# Fitting a minibinder to an IS200-like transposase domain

Let's begin with a lysine. It sits on a helix of our target, a transposase IS200-like domain-containing protein from Bacteroidota, and the starting minibinder both packs leucines against it and hydrogen-bonds to it. Everything here comes from modeled structures rather than measurements, so take each effect on binding as a prediction.

Here is the target: MKYQPFEAGHFFHIYNRGNNKEHIFLEQDNYIYFLSLVKKYLFNKGDVYSYCLLPNHFHILFRFKKNEKLPTTIKEGKHKLYQPISNMLNAYTKAINKSNNRRGSLFQEHLKRIKITDENYLKNLIIYINTNPSHHQIANYETYAYSSYLSLISEKTSLLKRKEVIEYFDDKDNFKSVLASRRMDTEGMEDIVLE

And here is the 78-residue starting binder: MKKYETFSEVLLSLPLPEDKGKDIEVEGAILDENDNVVFKKTVKLPPSKASELALELYRELLKKIKGKEKYKAVIIEK

Predicted starting complex, target first:
């Protein structure tokens, strides 16, 4: 099994893509709806550090709350940690199927995730997720509406863990500079790159 | 004063539905090119529906200014 079980208090790279590389986001309202589901299902179960929603795939860097801070149903073993994420993706699929007269799964079969335990790996993943639109030549990452980048560099209120993200890069200016240079050592990141 | 100018800002800046407390007062506004308020609508949002209702308000404002490039829609959290 490539995918480690979810663990309370730990960072995970959560990602998936559409079947046959098909688009999972077809219009602006799909992106907004998906983000609303991320808020509904994930933000009360942990902290979102970064995300990127692209037409055929998504990436979320998420840290689960420590066990004592999780909802009672999870603390008592009634629900597993993957359940909120599975519920989120199922809700999205159901809405897309209804609105587009389709049936069956939208996402590839397994809930993809990687546990992150190394800080350098974590920093490289933050760079990868927030520059992903440019990496895939879909859009300029500095203006892309459906990634976390604009929120991470903003002074406006945000539910994202902006302060912690920026602190990994010392300050906001260094964060911007590092992402713009694309000079982070990506050697060895092939294991986390979604093909 | 907290001013949100995109769907993502509106969605990810308002508190979580589970953060029960007082209703959240927001003002939807349309600003001209000089940031003058030319339309506003204030609503109180119950925490459980704040994101949903704020997004609906924001969409309503965007419809009012569709095709009028010198205007922008904002949501202001009071």
């Amino acid at each position: 099994m490539k995918y480690q079980p979810f663990e309370a208090g730990h960072f995970f790279h959560i990602y998936n893509r559409g079947n046959n590389k098909e688009h999972i986001f077809l219009e602006q309202d799909n992106y907004i709806y998906f983000l609303s589901l991320v808020k509904k299902y994930l933000f009360n179960k942990g902290d979102v550090y970064s995300y990127c929603l692209l037409p055929n795939h998504f990436h979320i860097l998420f840290r689960f709350k420590k066990n004592e801070k999780l909802p009672t149903t999870i603390k008592e073993g009634k629900h597993k940690l993957y359940q909120p994420i599975s519920n989120m993706l199922n809700a999205y699929t159901k809405a897309i199927n209804k609105s587009n007269n389709r049936r069956g799964s939208l996402f590839q079969e397994h809930l993809k995730r990687i546990k992150i335990t190394d800080e350098n790996y974590l920093k490289n993943l933050i760079i990868y997720i927030n520059t992903n639109p440019s990496h895939h030549q879909i859009a300029n990452y500095e203006t892309y509406a459906y990634s976390s980048y604009l929120s991470l560099i903003s002074e406006k209120t945000s539910l994202l863990k902006r302060k912690e993200v920026i602190e990994y890069f010392d300050d906001k200016d260094n964060f911007k500079s590092v992402l713009a240079s694309r000079r982070m050592d990506t050697e060895g990141m092939e294991d986390i790159v979604l093909e | 004063m907290k001013k949100y100018e995109t769907f993502s800002e509106v969605l990810l800046s308002l508190p979580l539905p589970e953060d029960k407390g007082k209703d959240i007062e927001v003002e939807g506004a349309i600003l001209d090119e000089n940031d003058n308020v030319v339309f506003k609508k204030t609503v109180k949002l119950p925490p459980s529906k704040a994101s949903e209702l704020a997004l609906e308000l924001y969409r309503e404002l965007l419809k009012k200014i569709k095709g009028k490039e010198k205007y922008k829609a904002v949501i202001i959290e009071k």

That lysine is the target's K39. The binder's first helix and the loop after it cover K39 and the hydrophobic surface nearby, including I32, L35, F43, Y51 and L159, while its second helix reaches the target's D29, I32 and K39. Each round makes replacements in the working design, meaning the best one so far, and is judged against it.

## Round 1: E56K

The binder's E56 lies on the second helix and has no lasting contact with the target. We evaluate E56K, and the resulting binder is predicted to be about as tight as the working design.

The lysine finds no partner either, which probably explains why reversing the charge matters so little. We keep E56.

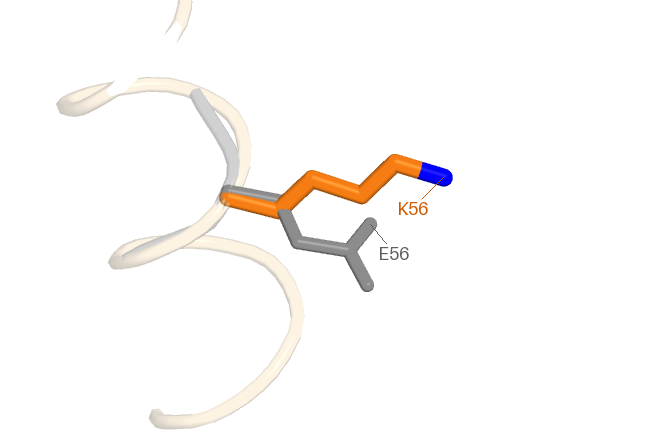
E56K, with the old side chain in gray and the new in orange; target residues, blue in these close-ups, are too distant to appear here. These views use one predicted model apiece and draw its polar contacts as dashes; only those that persist from model to model count as bonds in the text.

## Round 2: P15R

P15, in the loop after the binder's first helix, only grazes the target's K39. For P15R, the model expects binding to fall sharply.

The variant cannot be placed on the target with confidence. So slight a contact hardly explains that; perhaps proline's rigid ring holds the loop in shape for its neighbors.

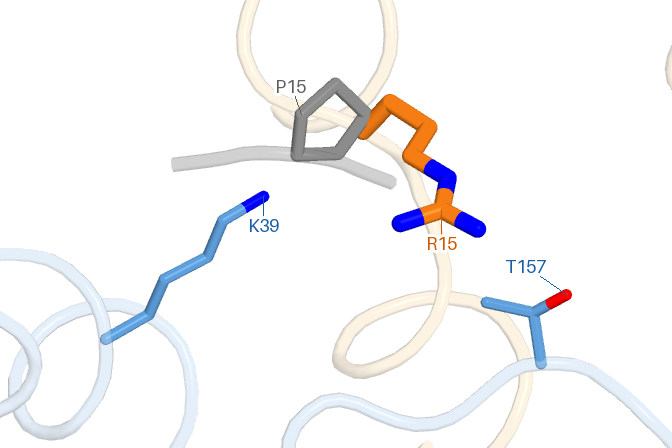
P15R beside the target's K39 and T157.

## Round 3: K3W/L14Q/S51E

The backbone of the binder's K3, in the opening loop, hydrogen-bonds to the target's K156. Its loop residue L14, through the backbone, and S51, on the second helix, both hydrogen-bond to the target's K39. K3W/L14Q/S51E makes predicted binding much weaker.

No reliable bound arrangement emerges. Glutamate near a lysine sounds attractive, but it may be too long for the space serine fills. We cannot separate that possibility from the other replacements.

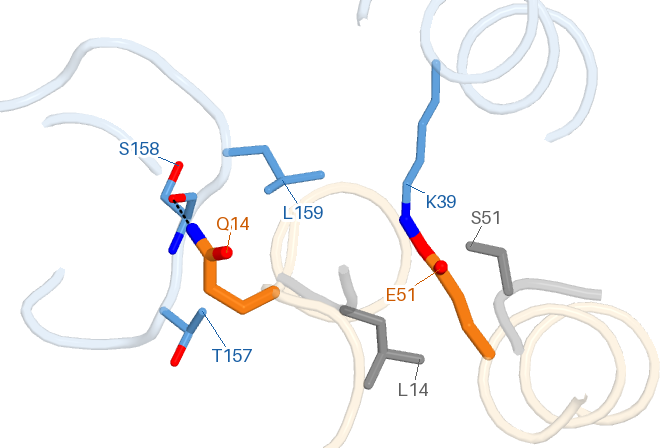
L14Q and S51E with the target's K39, T157, S158 and L159.

## Round 4: R59W

R59, on the binder's second helix, forms a salt bridge with the target's D29. The candidate is R59W, and it is modeled as a looser binder than the working design.

Tryptophan rests against the target's Q28, D29 and I32, and the binder's L12 picks up the target's L160. However, the salt bridge goes, as does the hydrogen bond from the binder's S51 to K39. Added packing apparently does not repay the lost polar interactions.

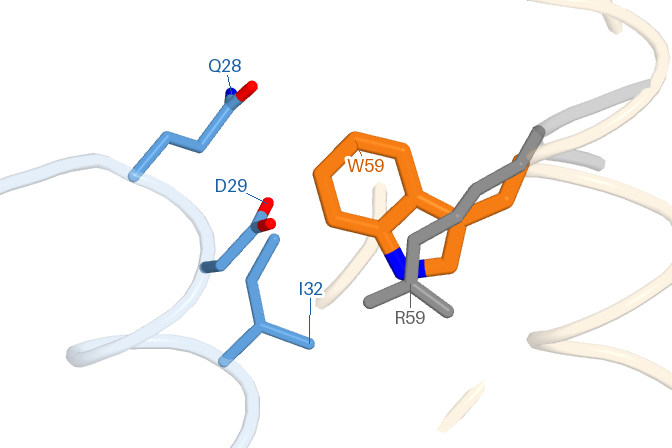
R59W with the target's Q28, D29 and I32.

## Round 5: L14F

Back to the binder's loop, where the backbone of L14 hydrogen-bonds to the target's K39. With L14F, the model expects binding to fall.

The backbone bond survives, and the binder's L16 even gains contact with the target's N44, so the contacts don't explain the decline. Possibly the loop accommodates leucine more easily than a stiff aromatic ring.

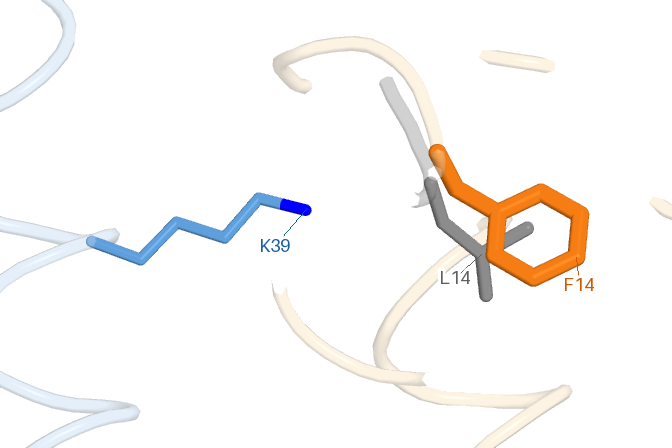
L14F next to the target's K39.

## Round 6: N34K/F39Y/Y58F

Now take the binder's N34 in a loop, F39 on the second strand and Y58 on the second helix, none in steady contact with the target. N34K/F39Y/Y58F makes predicted binding stronger, and this becomes the working design.

The new side chains make no steady contact either. Elsewhere, the binder's M1 now lies against the target's K156 and hydrogen-bonds through its backbone to T157. The benefit may be indirect, through how the binder folds or sits, and no single replacement can claim it.

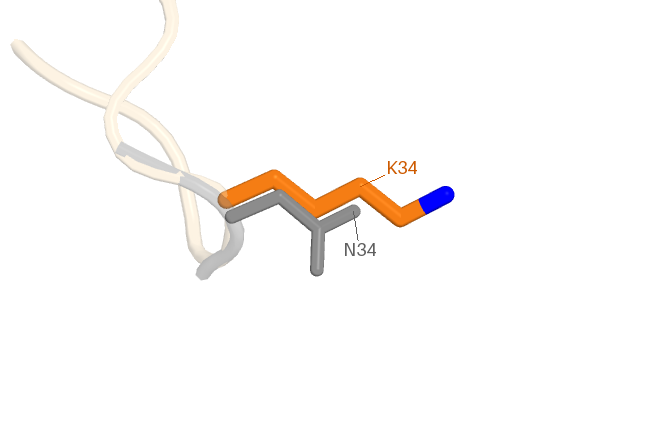
N34K, with no target residue near enough to draw.

## Round 7: S13T

S13, at the end of the binder's first helix, hydrogen-bonds to the backbone of the target's T157. Here we test S13T, and the result is predicted to bind far more loosely than the working design.

Threonine keeps that bond and packs against T157, while the binder's M1 loses its packing with K156 and its backbone-to-backbone bond with T157. Those shifts don't readily explain so large a drop. Threonine's branch next to the backbone may strain the end of the helix.

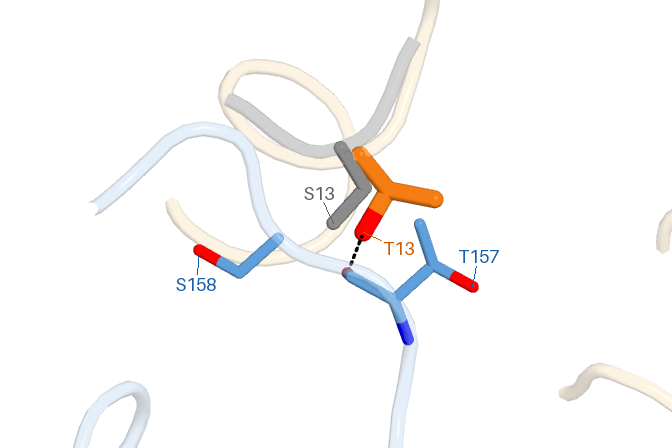
S13T with the target's T157 and S158.

## Round 8: E18I

Farther along the binder's loop, E18 touches the target's N44 and hydrogen-bonds to it. For E18I, binding is expected to fall steeply.

The model no longer settles on a convincing complex. Isoleucine's side chain cannot hydrogen-bond, which suggests that this edge of the site needs a polar partner.

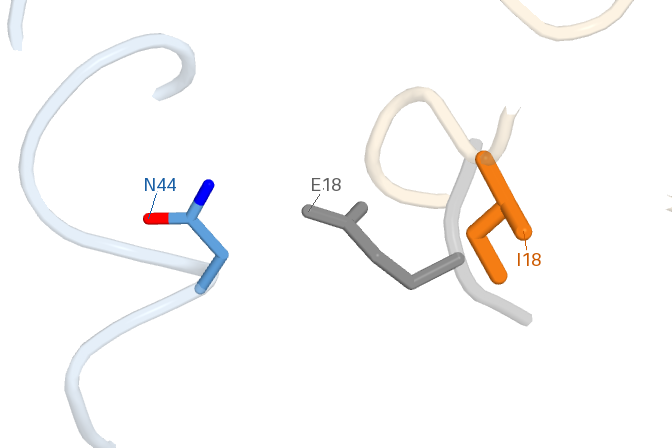
E18I near the target's N44, with the variant laid onto the earlier design's pose.

## Round 9: S8A/L12V/R59N

On the binder's first helix, S8 hydrogen-bonds to the backbone of the target's A145, while L12 nestles against F43 and Y51 and pairs backbones with L159. The binder's R59 has its salt bridge to D29. S8A/L12V/R59N makes computed binding much weaker.

We get no trustworthy placement to inspect. Alanine lacks the hydroxyl, valine has less reach and asparagine has no charge, so any of them could contribute.

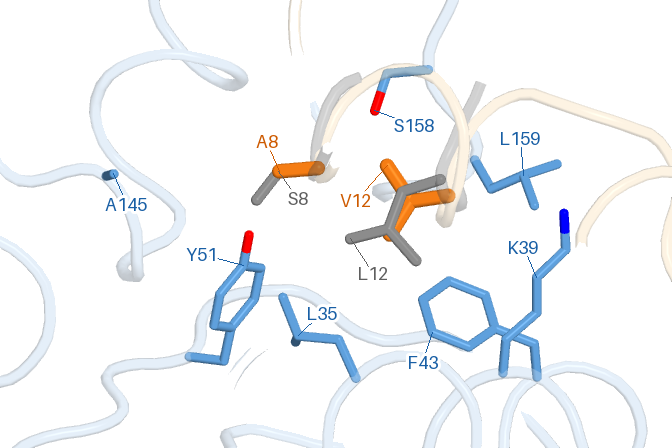
L12V and S8A, overlaid on the earlier design's pose, among target residues including F43, Y51, A145 and L159.

## Round 10: F7I

F7, on the binder's first helix, lies against the target's Q28 and I32. F7I is the replacement under test, and it gives a far looser predicted binder than the working design.

How it would dock is uncertain. Being hydrophobic seems insufficient here: the shorter, branched isoleucine may not reach across the target's helix as phenylalanine does.

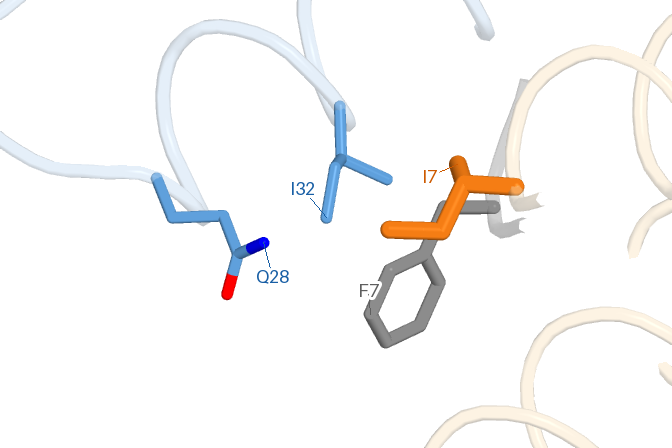
F7I with the target's Q28 and I32.

## Round 11: K3Q/L12E/L14D

The binder's K3, L12 and L14 make backbone hydrogen bonds to the target's K156, L159 and K39 respectively, and L12 also contacts F43 and Y51. For K3Q/L12E/L14D, the model expects a large fall in binding.

No dependable complex is found. Burying a carboxylate among aromatic rings is costly, so L12E is a plausible cause, although this round does not isolate it.

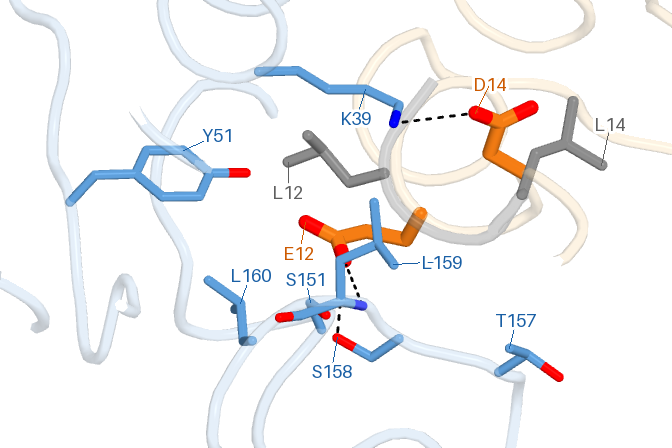
L12E and L14D among target residues including K39, Y51, L159 and L160.

## Round 12: Y4I/F7M/E9Q

The binder's Y4, in the opening loop, touches the target's T157. On the first helix, F7 meets the target's Q28 and I32, and E9 forms a salt bridge with K156. Y4I/F7M/E9Q leaves predicted binding about the same, so the working design stands.

I4 has no steady contact, M7 retains I32, and Q9 moves to the target's L150. The binder's M1 lets go, while its E5, T6 and L12 gain the target's K156, A145 and L35 respectively. Gains may offset losses, and the long, flexible methionine seems a workable stand-in for phenylalanine, at least in this company.

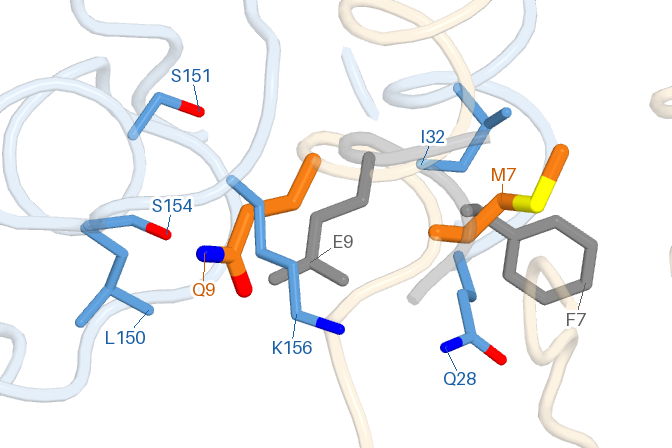
E9Q and F7M with target residues including Q28, I32, L150 and K156.

## Round 13: T6P

T6 sits just before the binder's first helix, without a lasting target contact. We evaluate T6P, and the resulting binder is predicted to be tighter than the working design, so we carry it forward.

Proline only brushes the target's A145 and L150. Around it, the binder's E5 packs against the target's K156, and E9 contacts L150 and hydrogen-bonds to the backbone of S151, while M1 loses its hold on K156 and T157. Proline often suits the start of a helix, and here it may steady its neighbors in useful positions.

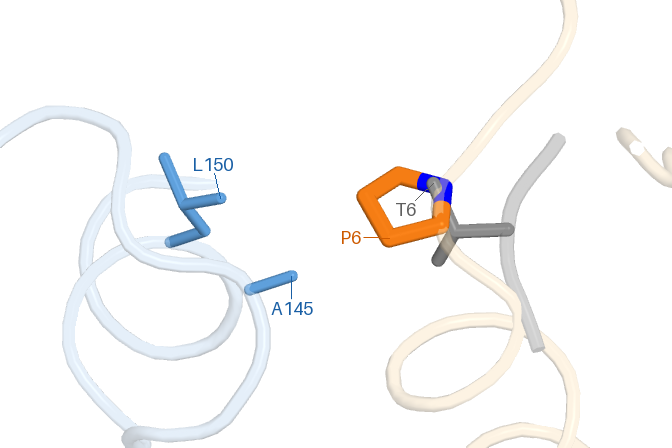
T6P beside the target's A145 and L150.

## Round 14: F7Y/L12F/F58L

In this working design, the binder's F7 and F58 both touch the target's I32, and L12 sits against F43, Y51 and L160. F7Y/L12F/F58L makes modeled binding much weaker.

Y7 and L58 still reach I32, and F12 keeps leucine's contacts while adding the target's L35 and K39. Elsewhere, the binder's S13 and E77 lose K156, and its L62 loses Q28. A larger residue at position 12 might wedge the surfaces apart, but the other replacements could share the blame.

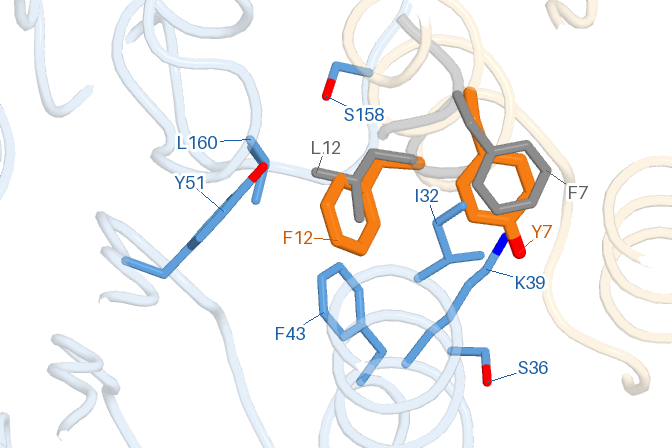
L12F and F7Y among target residues including I32, K39, F43, Y51 and L160.

## Round 15: S51A

The binder's S51 rests against the target's K39 and hydrogen-bonds to it. For S51A, the model expects binding to fall.

Alanine scarcely reaches K39, and the target's K156 loses both its packing with the binder's S13 and its salt bridge with E77. Since only a hydroxyl is removed, its bond to K39 probably helps seat the binder.

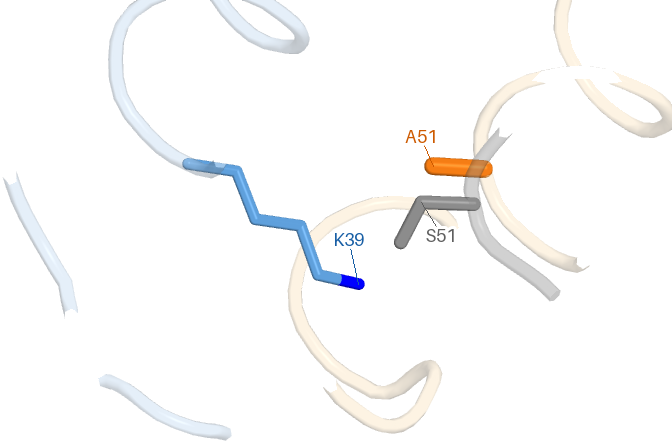
S51A next to the target's K39.

## Round 16: S8N/I75K/E77K

The binder's S8 hydrogen-bonds to the backbone of the target's A145. On its third strand, I75 has no steady target contact, and E77 pairs with the target's K156. S8N/I75K/E77K makes predicted binding far weaker.

N8 keeps the A145 bond and adds one to the target's Y51, but K77 now presses a positive charge against K156. The binder's F7 loses the target's I32, and L11 trades packing on L35 and K39 for I32. Charge repulsion and a displaced first helix are both plausible causes, and we cannot tell their shares.

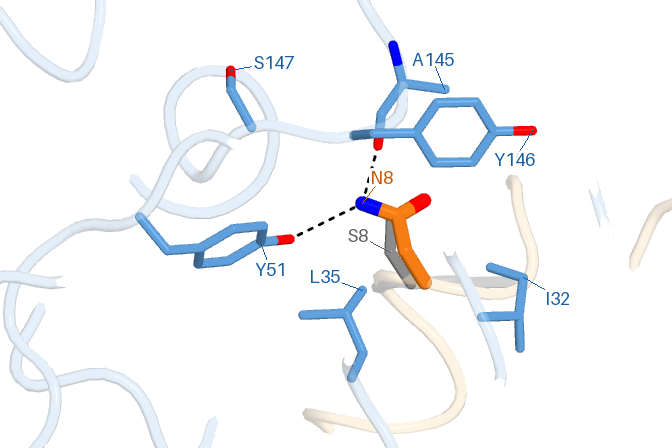
S8N among target residues including I32, L35, Y51 and A145.

## What this target wants

The best design overall comes from round 13. It carries T6P/N34K/F39Y/Y58F and is predicted to bind far better than the start.

Its sequence is: MKKYEPFSEVLLSLPLPEDKGKDIEVEGAILDEKDNVVYKKTVKLPPSKASELALELFRELLKKIKGKEKYKAVIIEK

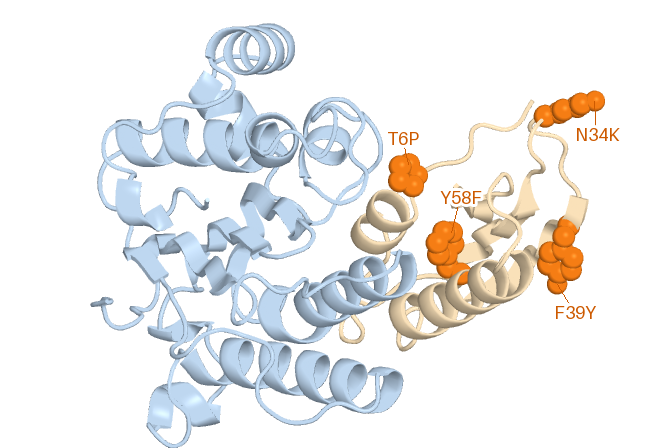
The final complex, with the target in pale blue, the binder in pale orange and side chains that differ from the start as orange spheres.

So what should you take away? The predictions favor surrounding the target's K39 with leucines at binder positions 11 and 16, backbone hydrogen bonds from 11 and 14, and a small hydroxyl at 51. Next door, they favor leucine at 12 against the target's F43, Y51 and L160, though its alternatives appear only in combinations. The target's I32 takes hydrophobic cover from the binder's F7, L55 and F58, with methionine at 7 tolerated in one combination.

Around that center, the predictions favor matched polar partners: the binder's S8 with the backbone of A145, E18 with N44, R59 with D29, and E5 and E77 with K156. They also favor prolines at 6 and 15, probably for shape. Notice that the predicted gains come from changing positions that had no steady target contact beforehand.

As for what to avoid, the predictions argue against isoleucine at binder position 7, threonine at 13 and phenylalanine at 14, and against trading the polar residues at 18, 51 or 59 for hydrophobic ones. More tentatively, they favor keeping charge out of position 12 and positive charge away from the target's K156.